A nanobody against the McjB C-terminal domain-containing protein

The starting design is a 116-residue nanobody that lays its framework against the target's strands and a neighbouring loop, while CDR3 reaches between a strand and a helix. The target is a microcin J25-processing protein McjB C-terminal domain-containing protein from Pseudomonadota, possibly just one domain of it. All structures and binding effects here are inferred by computation, not measured.

Target sequence: MDIERVILAAKLGRARKDAQVDTCSVFAAALYDLLSERGIHRTIVTAVKKGFQAWAHSVIEVEGRYYDSLGEFSAAIYRDRARIHPSVSLDIAYVPDSRDDCYEEEFVEMYNFYLKMLTKAAV

Starting nanobody: QLQLVESGGGLVQAGGSLRLSCTASGSARSMGWFRQGPGKEREFVAYIGWSGDSTYYADSVKGRFTISRDNAKNTLYLQMNSLKSEDTAVYYCAASRPGSSNFRVWGKGTRVTVSS

A model of the two together, with the target as the first chain:
Amino acid sequence: MDIERVILAAKLGRARKDAQVDTCSVFAAALYDLLSERGIHRTIVTAVKKGFQAWAHSVIEVEGRYYDSLGEFSAAIYRDRARIHPSVSLDIAYVPDSRDDCYEEEFVEMYNFYLKMLTKAAV
Amino acid sequence: QLQLVESGGGLVQAGGSLRLSCTASGSARSMGWFRQGPGKEREFVAYIGWSGDSTYYADSVKGRFTISRDNAKNTLYLQMNSLKSEDTAVYYCAASRPGSSNFRVWGKGTRVTVSS
Repeated sequence: MDIERVILAAKLGRARKDAQVDTCSVFAAALYDLLSERGIHRTIVTAVKKGFQAWAHSVIEVEGRYYDSLGEFSAAIYRDRARIHPSVSLDIAYVPDSRDDCYEEEFVEMYNFYLKMLTKAAV
Repeated sequence: QLQLVESGGGLVQAGGSLRLSCTASGSARSMGWFRQGPGKEREFVAYIGWSGDSTYYADSVKGRFTISRDNAKNTLYLQMNSLKSEDTAVYYCAASRPGSSNFRVWGKGTRVTVSS
């Protein structure tokens, strides 16, 4: 399966941006379950930007590559997305995460939407 | 509305120890500690995931600081040992809301001063 193609083909509408910030762990859980159904080994990972103005973000790791709602994720890709000047140091750690709480009751509808759209795009 | 309150800051001599606490008013997913020293930008100190098994530390504190959490009490801890003058900072608790790993919620901070 071409995971980036599936993510980009999924018709997420405005929810694509929400999955970058407020629902990133919900999107990651849906992608995780899609990949599980397809027998693809995957890990939920928290990307942690270290140093100045640190942040954290949920992604899926598959065979050393990382994915979020905008497709493949890496330090180089994030630098381009965020328009970070080449002279600025960018240091991201990938921390394997062990969570079942991605499916909390208040996010069930959003999870079902993400899973539905990813499943349709994977056909 | 999720709120975070830090405590445990104070004055300590170099080589000493302090334990910081952060009490959350409700459920948080990811949690972390950050700090801002005099004349410096805020920097990452430590991360802990929901289960408490996934931890990560800035190189400057690794081996000296330990992050932990008690989900029954909605409380995050930072055990700081072998303190150095460079550890002098305001320490901030940060958390993500359920559904995200982004640190959108921040405490007001607790001051730690390490004297020689």

Numbering runs sequentially along each chain, not by an antibody scheme. Binder Phe44 and Tyr47 cover target Val48, and the backbone of binder Gly99 pairs with target Cys24 and Ser25. Every swap is in the binder, and each mutant is built on and compared with the running best.

The first mutant is W50R+S51R. Trp50 rests on target Asp101, and Ser51 hydrogen-bonds to target Ser98. The pair is predicted to strengthen binding and is carried forward. Arg50 still lies against Asp101, while Arg51 forms salt bridges with target Asp100 and Asp101. Positive charge probably suits this acidic patch.

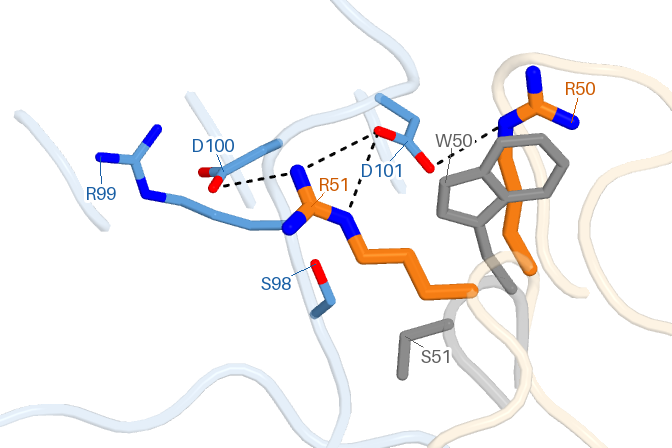
W50R+S51R near target Ser98, Asp100 and Asp101, with old side chains gray, new ones orange and target residues blue. Here and below, any dashes link polar atoms that lie close in one sampled model; the text counts only contacts that most of the models share.

In S101A+F103L, Ser101 starts out touching target His57 and hydrogen-bonding to Ser58, with Phe103 on target Ala56. Predicted binding hardly changes, so neither swap is kept. Ala101 trades the hydroxyl's bond for a backbone bond to target Ser25, and Leu103 still covers Ala56, which may explain the tolerance.

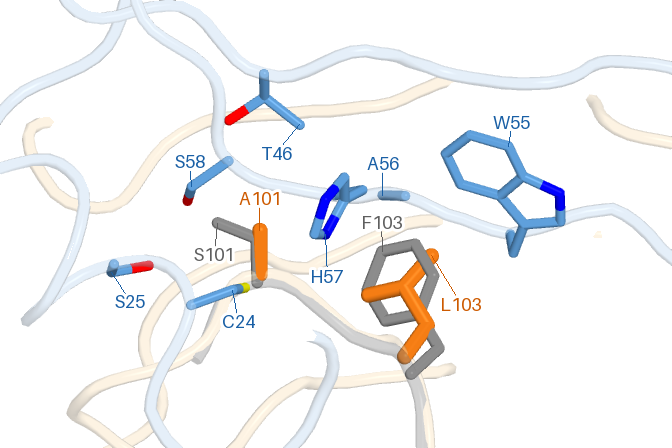
S101A+F103L beside target Ser25, Ala56, His57 and Ser58.

S30N+Y56D changes Ser30, which has no stable partner, and Tyr56, which hydrogen-bonds to target Lys50 and lies over Ala93 and Val95. This mutant is more likely to bind, by the model, and becomes the running best. Asp56 makes a salt bridge with Lys50, binder Phe44 gains a backbone bond to target Gly51, and Asn30 only grazes the surface. The charge pair is the likelier cause, though the swaps are not separated.

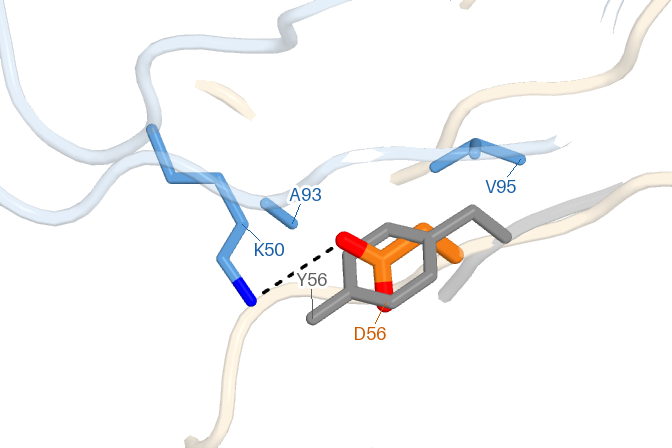
Y56D with target Lys50, Ala93 and Val95.

Next comes R50S+S101N. Arg50 by now pairs with target Asp100, Asp101 and Glu104, while Ser101 bonds to target Ser58 and Asp97. The swaps are expected to hurt badly. Asn101 finds hydrogen bonds to target Thr46 and Ser58, but Ser50 scarcely reaches the acids, so the lost salt bridges are the main suspect.

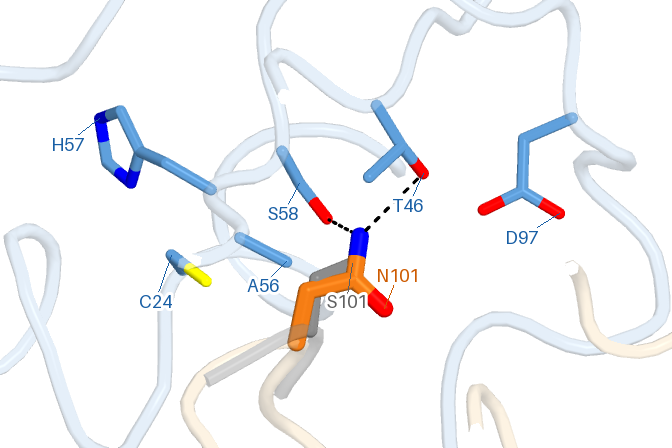
S101N among target Thr46, His57, Ser58 and Asp97.

R50H+S54I replaces the same arginine along with Ser54, which bonds to the backbone of target Pro96. Binding is predicted to weaken sharply. His50 hydrogen-bonds to target Ser98, Asp100 and Asp101, and Ile54 leans on Pro96 without the bond. A mostly neutral histidine is probably a poor substitute for a full charge.

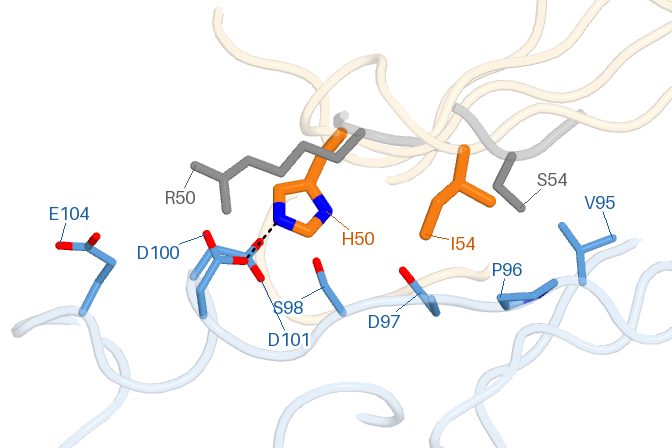
R50H+S54I near target Pro96, Asp100, Asp101 and Glu104.

Y47R+D56K alters Tyr47, which bonds to target Thr46 and covers Val48 and Val95, and Asp56, the partner of target Lys50. By the model, the mutant is far less likely to bind. It cannot be placed reliably, so its contacts are unknown. Repulsion from Lys50 and a charge on a hydrophobic patch are both plausible costs.

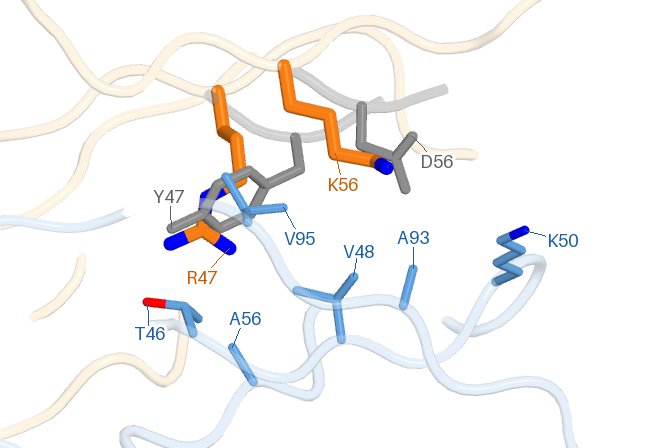
Y47R+D56K with target Thr46, Val48, Lys50 and Val95.

In R29N+T55D, the outgoing Arg29 bridges to target Asp97 and Asp101 and bonds to the Ser98 backbone, while Thr55 brushes target Val95. The prediction is much weaker binding. Asn29 makes only glancing contact, and Asp55 stays peripheral. Losing a cation and adding an anion near so acidic a surface could both contribute.

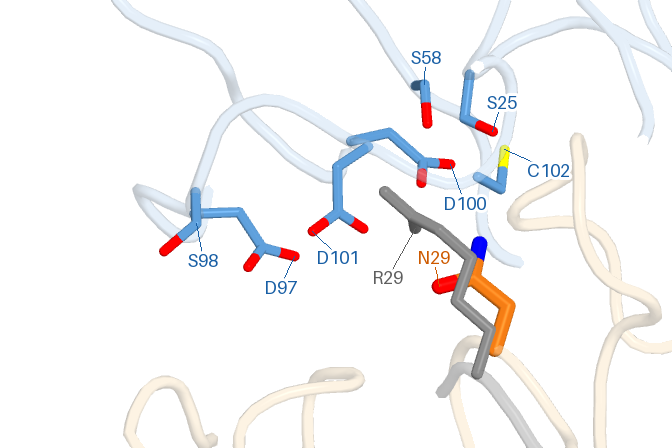
R29N near target Ser25, Asp97, Ser98 and Asp101.

G99D+R104N acts on CDR3, where Gly99 pairs with the backbone of target Cys24 and Ser25, and Arg104 bridges to target Asp22. This is expected to hurt greatly. Both interactions disappear, and Asp99 sits against target Phe107 instead. The close backbone approach may leave no room for a side chain.

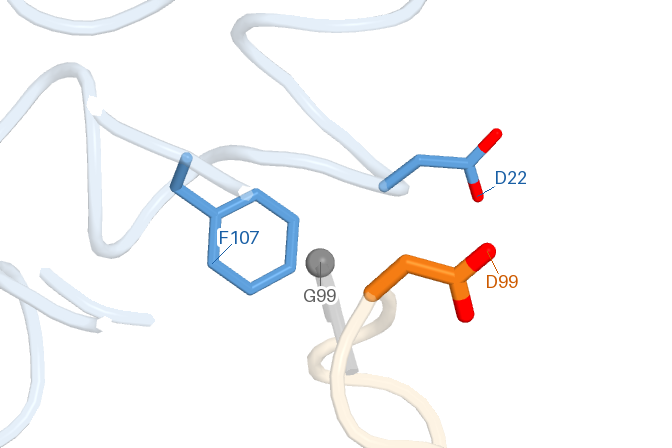
G99D near target Asp22 and Phe107, with the old binder laid onto the new pose.

R29Y+R50M exchanges two arginines that together engage target Asp97, Asp100, Asp101 and Glu104. The model makes this mutant less likely to bind. Tyr29 hydrogen-bonds to Asp97, and both new side chains lie against Asp101. That packing, with a new bridge from binder Arg51 to Asp101, may cushion the loss of charge.

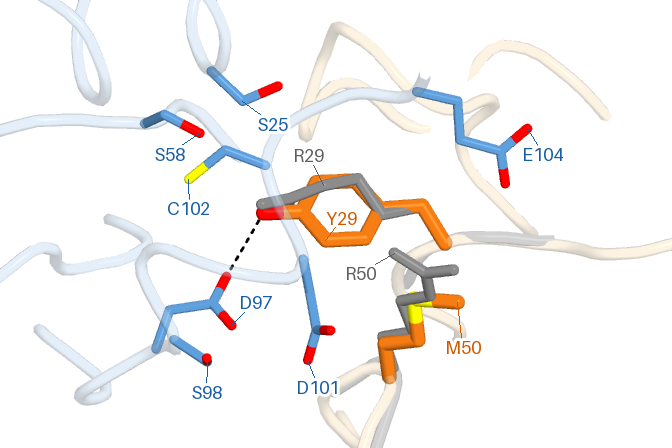
R29Y+R50M with target Ser25, Asp97, Asp101 and Glu104.

With Y47L+R50H, the residues replaced are the tyrosine over target Thr46, Val48 and Val95 and the arginine at the acidic patch. Predicted binding falls steeply. Leu47 reaches only Val48, and His50 again offers hydrogen bonds in place of salt bridges. Either loss could matter.

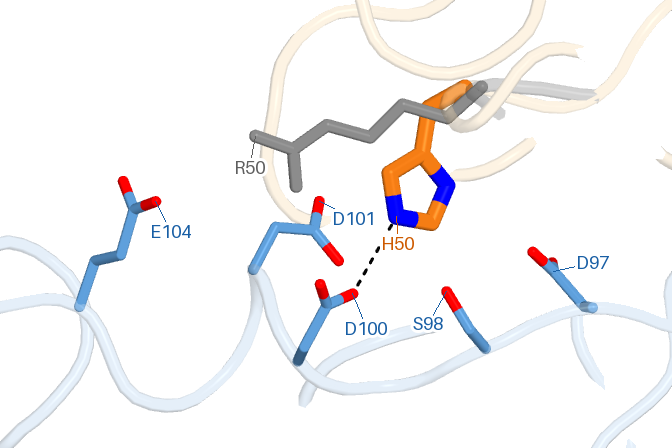
R50H beside target Ser98, Asp100, Asp101 and Glu104.

R51S+R104P involves Arg51, bridged to target Asp100, and Arg104, bridged to target Asp22. Together the swaps are predicted to weaken binding substantially. Neither new residue holds a contact. Beyond the missing charges, proline may restrict the CDR3 backbone.

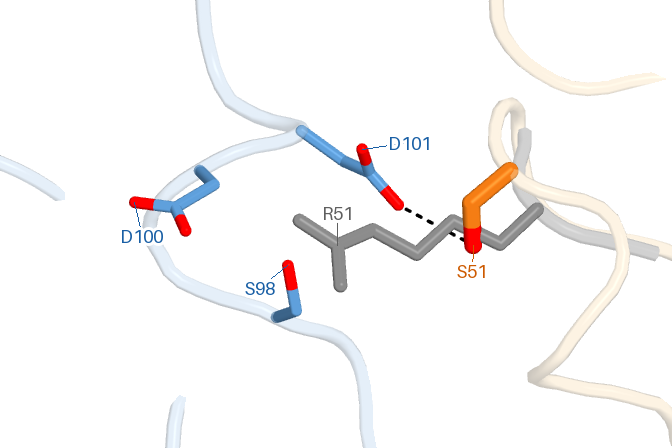
R51S near target Ser98, Asp100 and Asp101.

In G52P+S101A, Gly52 has no lasting contact, while Ser101 touches target Ala56 and His57 and bonds to Ser58 and Asp97. The combination is expected to help and joins the running best. Ala101 keeps the packing and adds a backbone bond to target Ser25, and binder Gly99 gains one to target Val26, although binder Arg51 loses its salt bridge. Pro52 stays off the target but may stiffen CDR2. S101A made no difference alongside F103L, so the credit is uncertain.

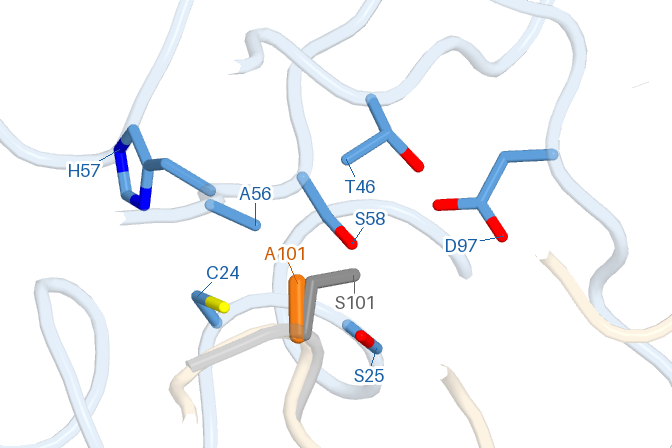
S101A among target Ser25, Ala56, His57 and Ser58.

Y47H+R51S changes the tyrosine on target Thr46, Val48 and Val95, and an arginine that now only skims target Asp97. The mutant is less likely to bind, by the model. His47 retains just Val48, and Ser51 makes a backbone bond to Asp97. Thinner coverage of the strands may be responsible, along with lost CDR3 backbone bonds.

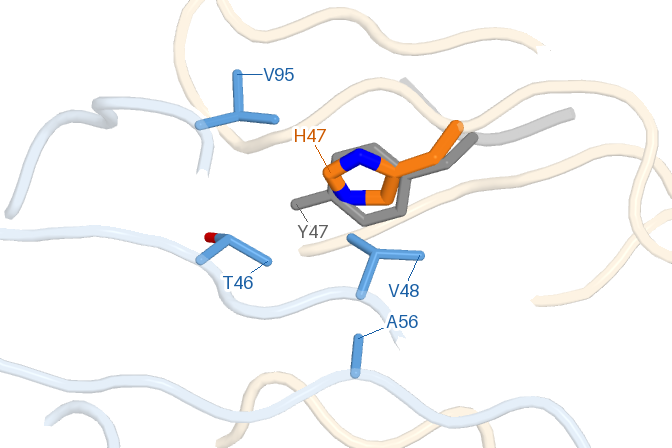
Y47H over target Thr46, Val48 and Val95.

R51S+F103L combines the swap of that lightly engaged arginine with one at Phe103, which rests on target Ala56. Predicted binding is about the same, and the running best stands. Neither new residue keeps a contact, suggesting that both original side chains are dispensable in this background.

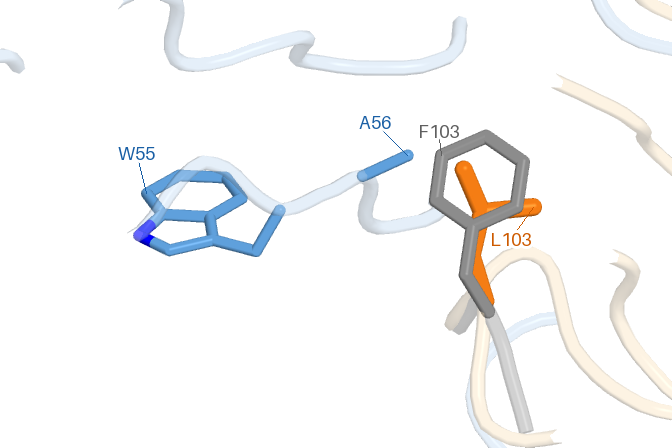
F103L beside target Trp55 and Ala56.

Y47H+R104S takes Tyr47 from its patch around target Val48 and Arg104 from target Asp22. The pair is expected neither to help nor to hurt, and is not kept. His47 here touches target Thr46 as well as Val48, while Ser104 has no partner. The Asp22 bridge therefore looks optional, but the contacts do not clearly explain why histidine fares better this time.

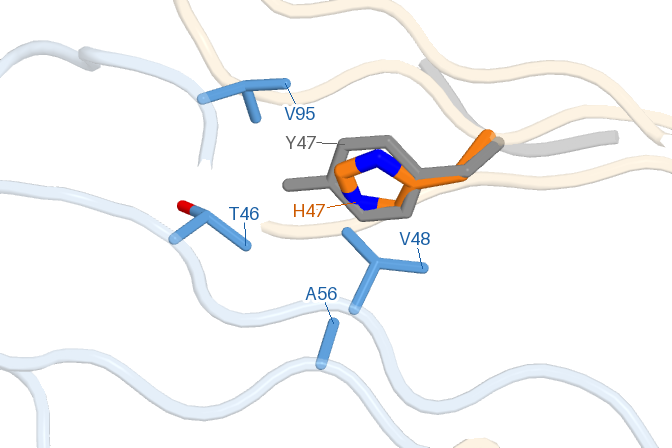
Y47H with target Thr46, Val48, Ala56 and Val95.

In D56Y+A101G, Asp56 begins paired with target Lys50, and Ala101 tucked against target Ala56 and His57. A large weakening of binding is predicted. Tyr56 recovers its original contacts at the price of the salt bridge, and Gly101 hardly meets the target. Glycine may also loosen the loop.

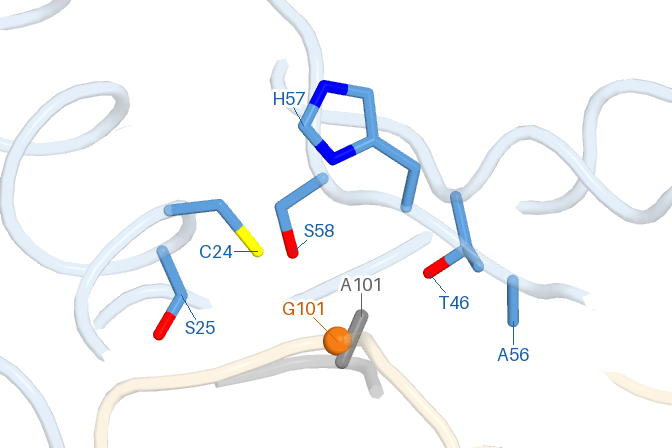
A101G near target Ser25, Ala56, His57 and Ser58.

R29K+Y47G replaces the arginine that links target Ser25, Asp97, Ser98 and Asp101, and the tyrosine over target Thr46, Val48 and Val95. By the model, binding becomes far less likely. Lys29 keeps a salt bridge only to Asp97, Gly47 makes no stable contact, and binder Phe44 comes off Val48. Uncovering the hydrophobic patch is probably much of the cost.

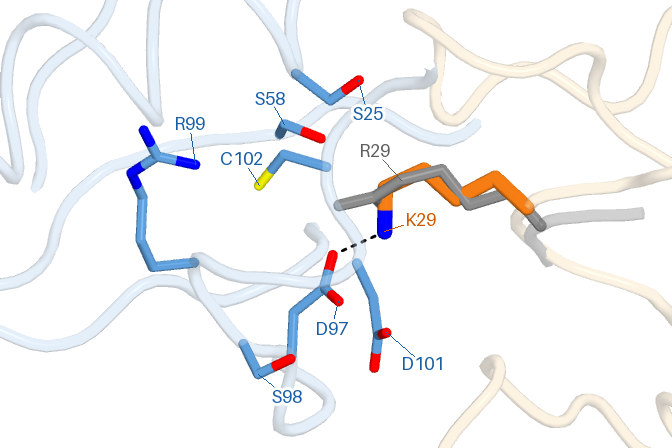
R29K among target Ser25, Asp97, Asp101 and Cys102.

The best design overall carries S30N+W50R+S51R+G52P+Y56D+S101A. It has a confidently modelled interface and is predicted to be far more likely to bind than the start.

Final nanobody: QLQLVESGGGLVQAGGSLRLSCTASGSARNMGWFRQGPGKEREFVAYIGRRPDSTDYADSVKGRFTISRDNAKNTLYLQMNSLKSEDTAVYYCAASRPGSANFRVWGKGTRVTVSS

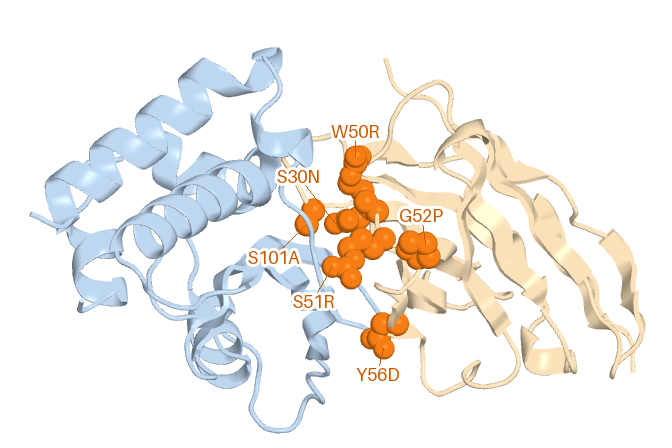
The final complex, with the target pale blue, the binder pale orange and side chains that differ from the start as orange spheres.

The predictions favor a binder that matches this target's charges: arginines at binder positions 29 and 50 facing target Asp97, Asp100 and Asp101, and aspartate at 56 facing target Lys50. They also favor aromatic cover of target Val48 from binder Phe44 and Tyr47. In CDR3, glycine at 99 and alanine at 101 suit a close backbone approach around target Ser25. Binder positions 51, 103 and 104 appear more forgiving in the final design, and the separate value of binder Asn30 and Pro52 is unresolved.

Judging from paired swaps, the predictions argue against neutral residues at binder positions 29 or 50, nonaromatic ones at 47, giving up the acid at 56, aspartate at 99, glycine at 101 and proline at 104.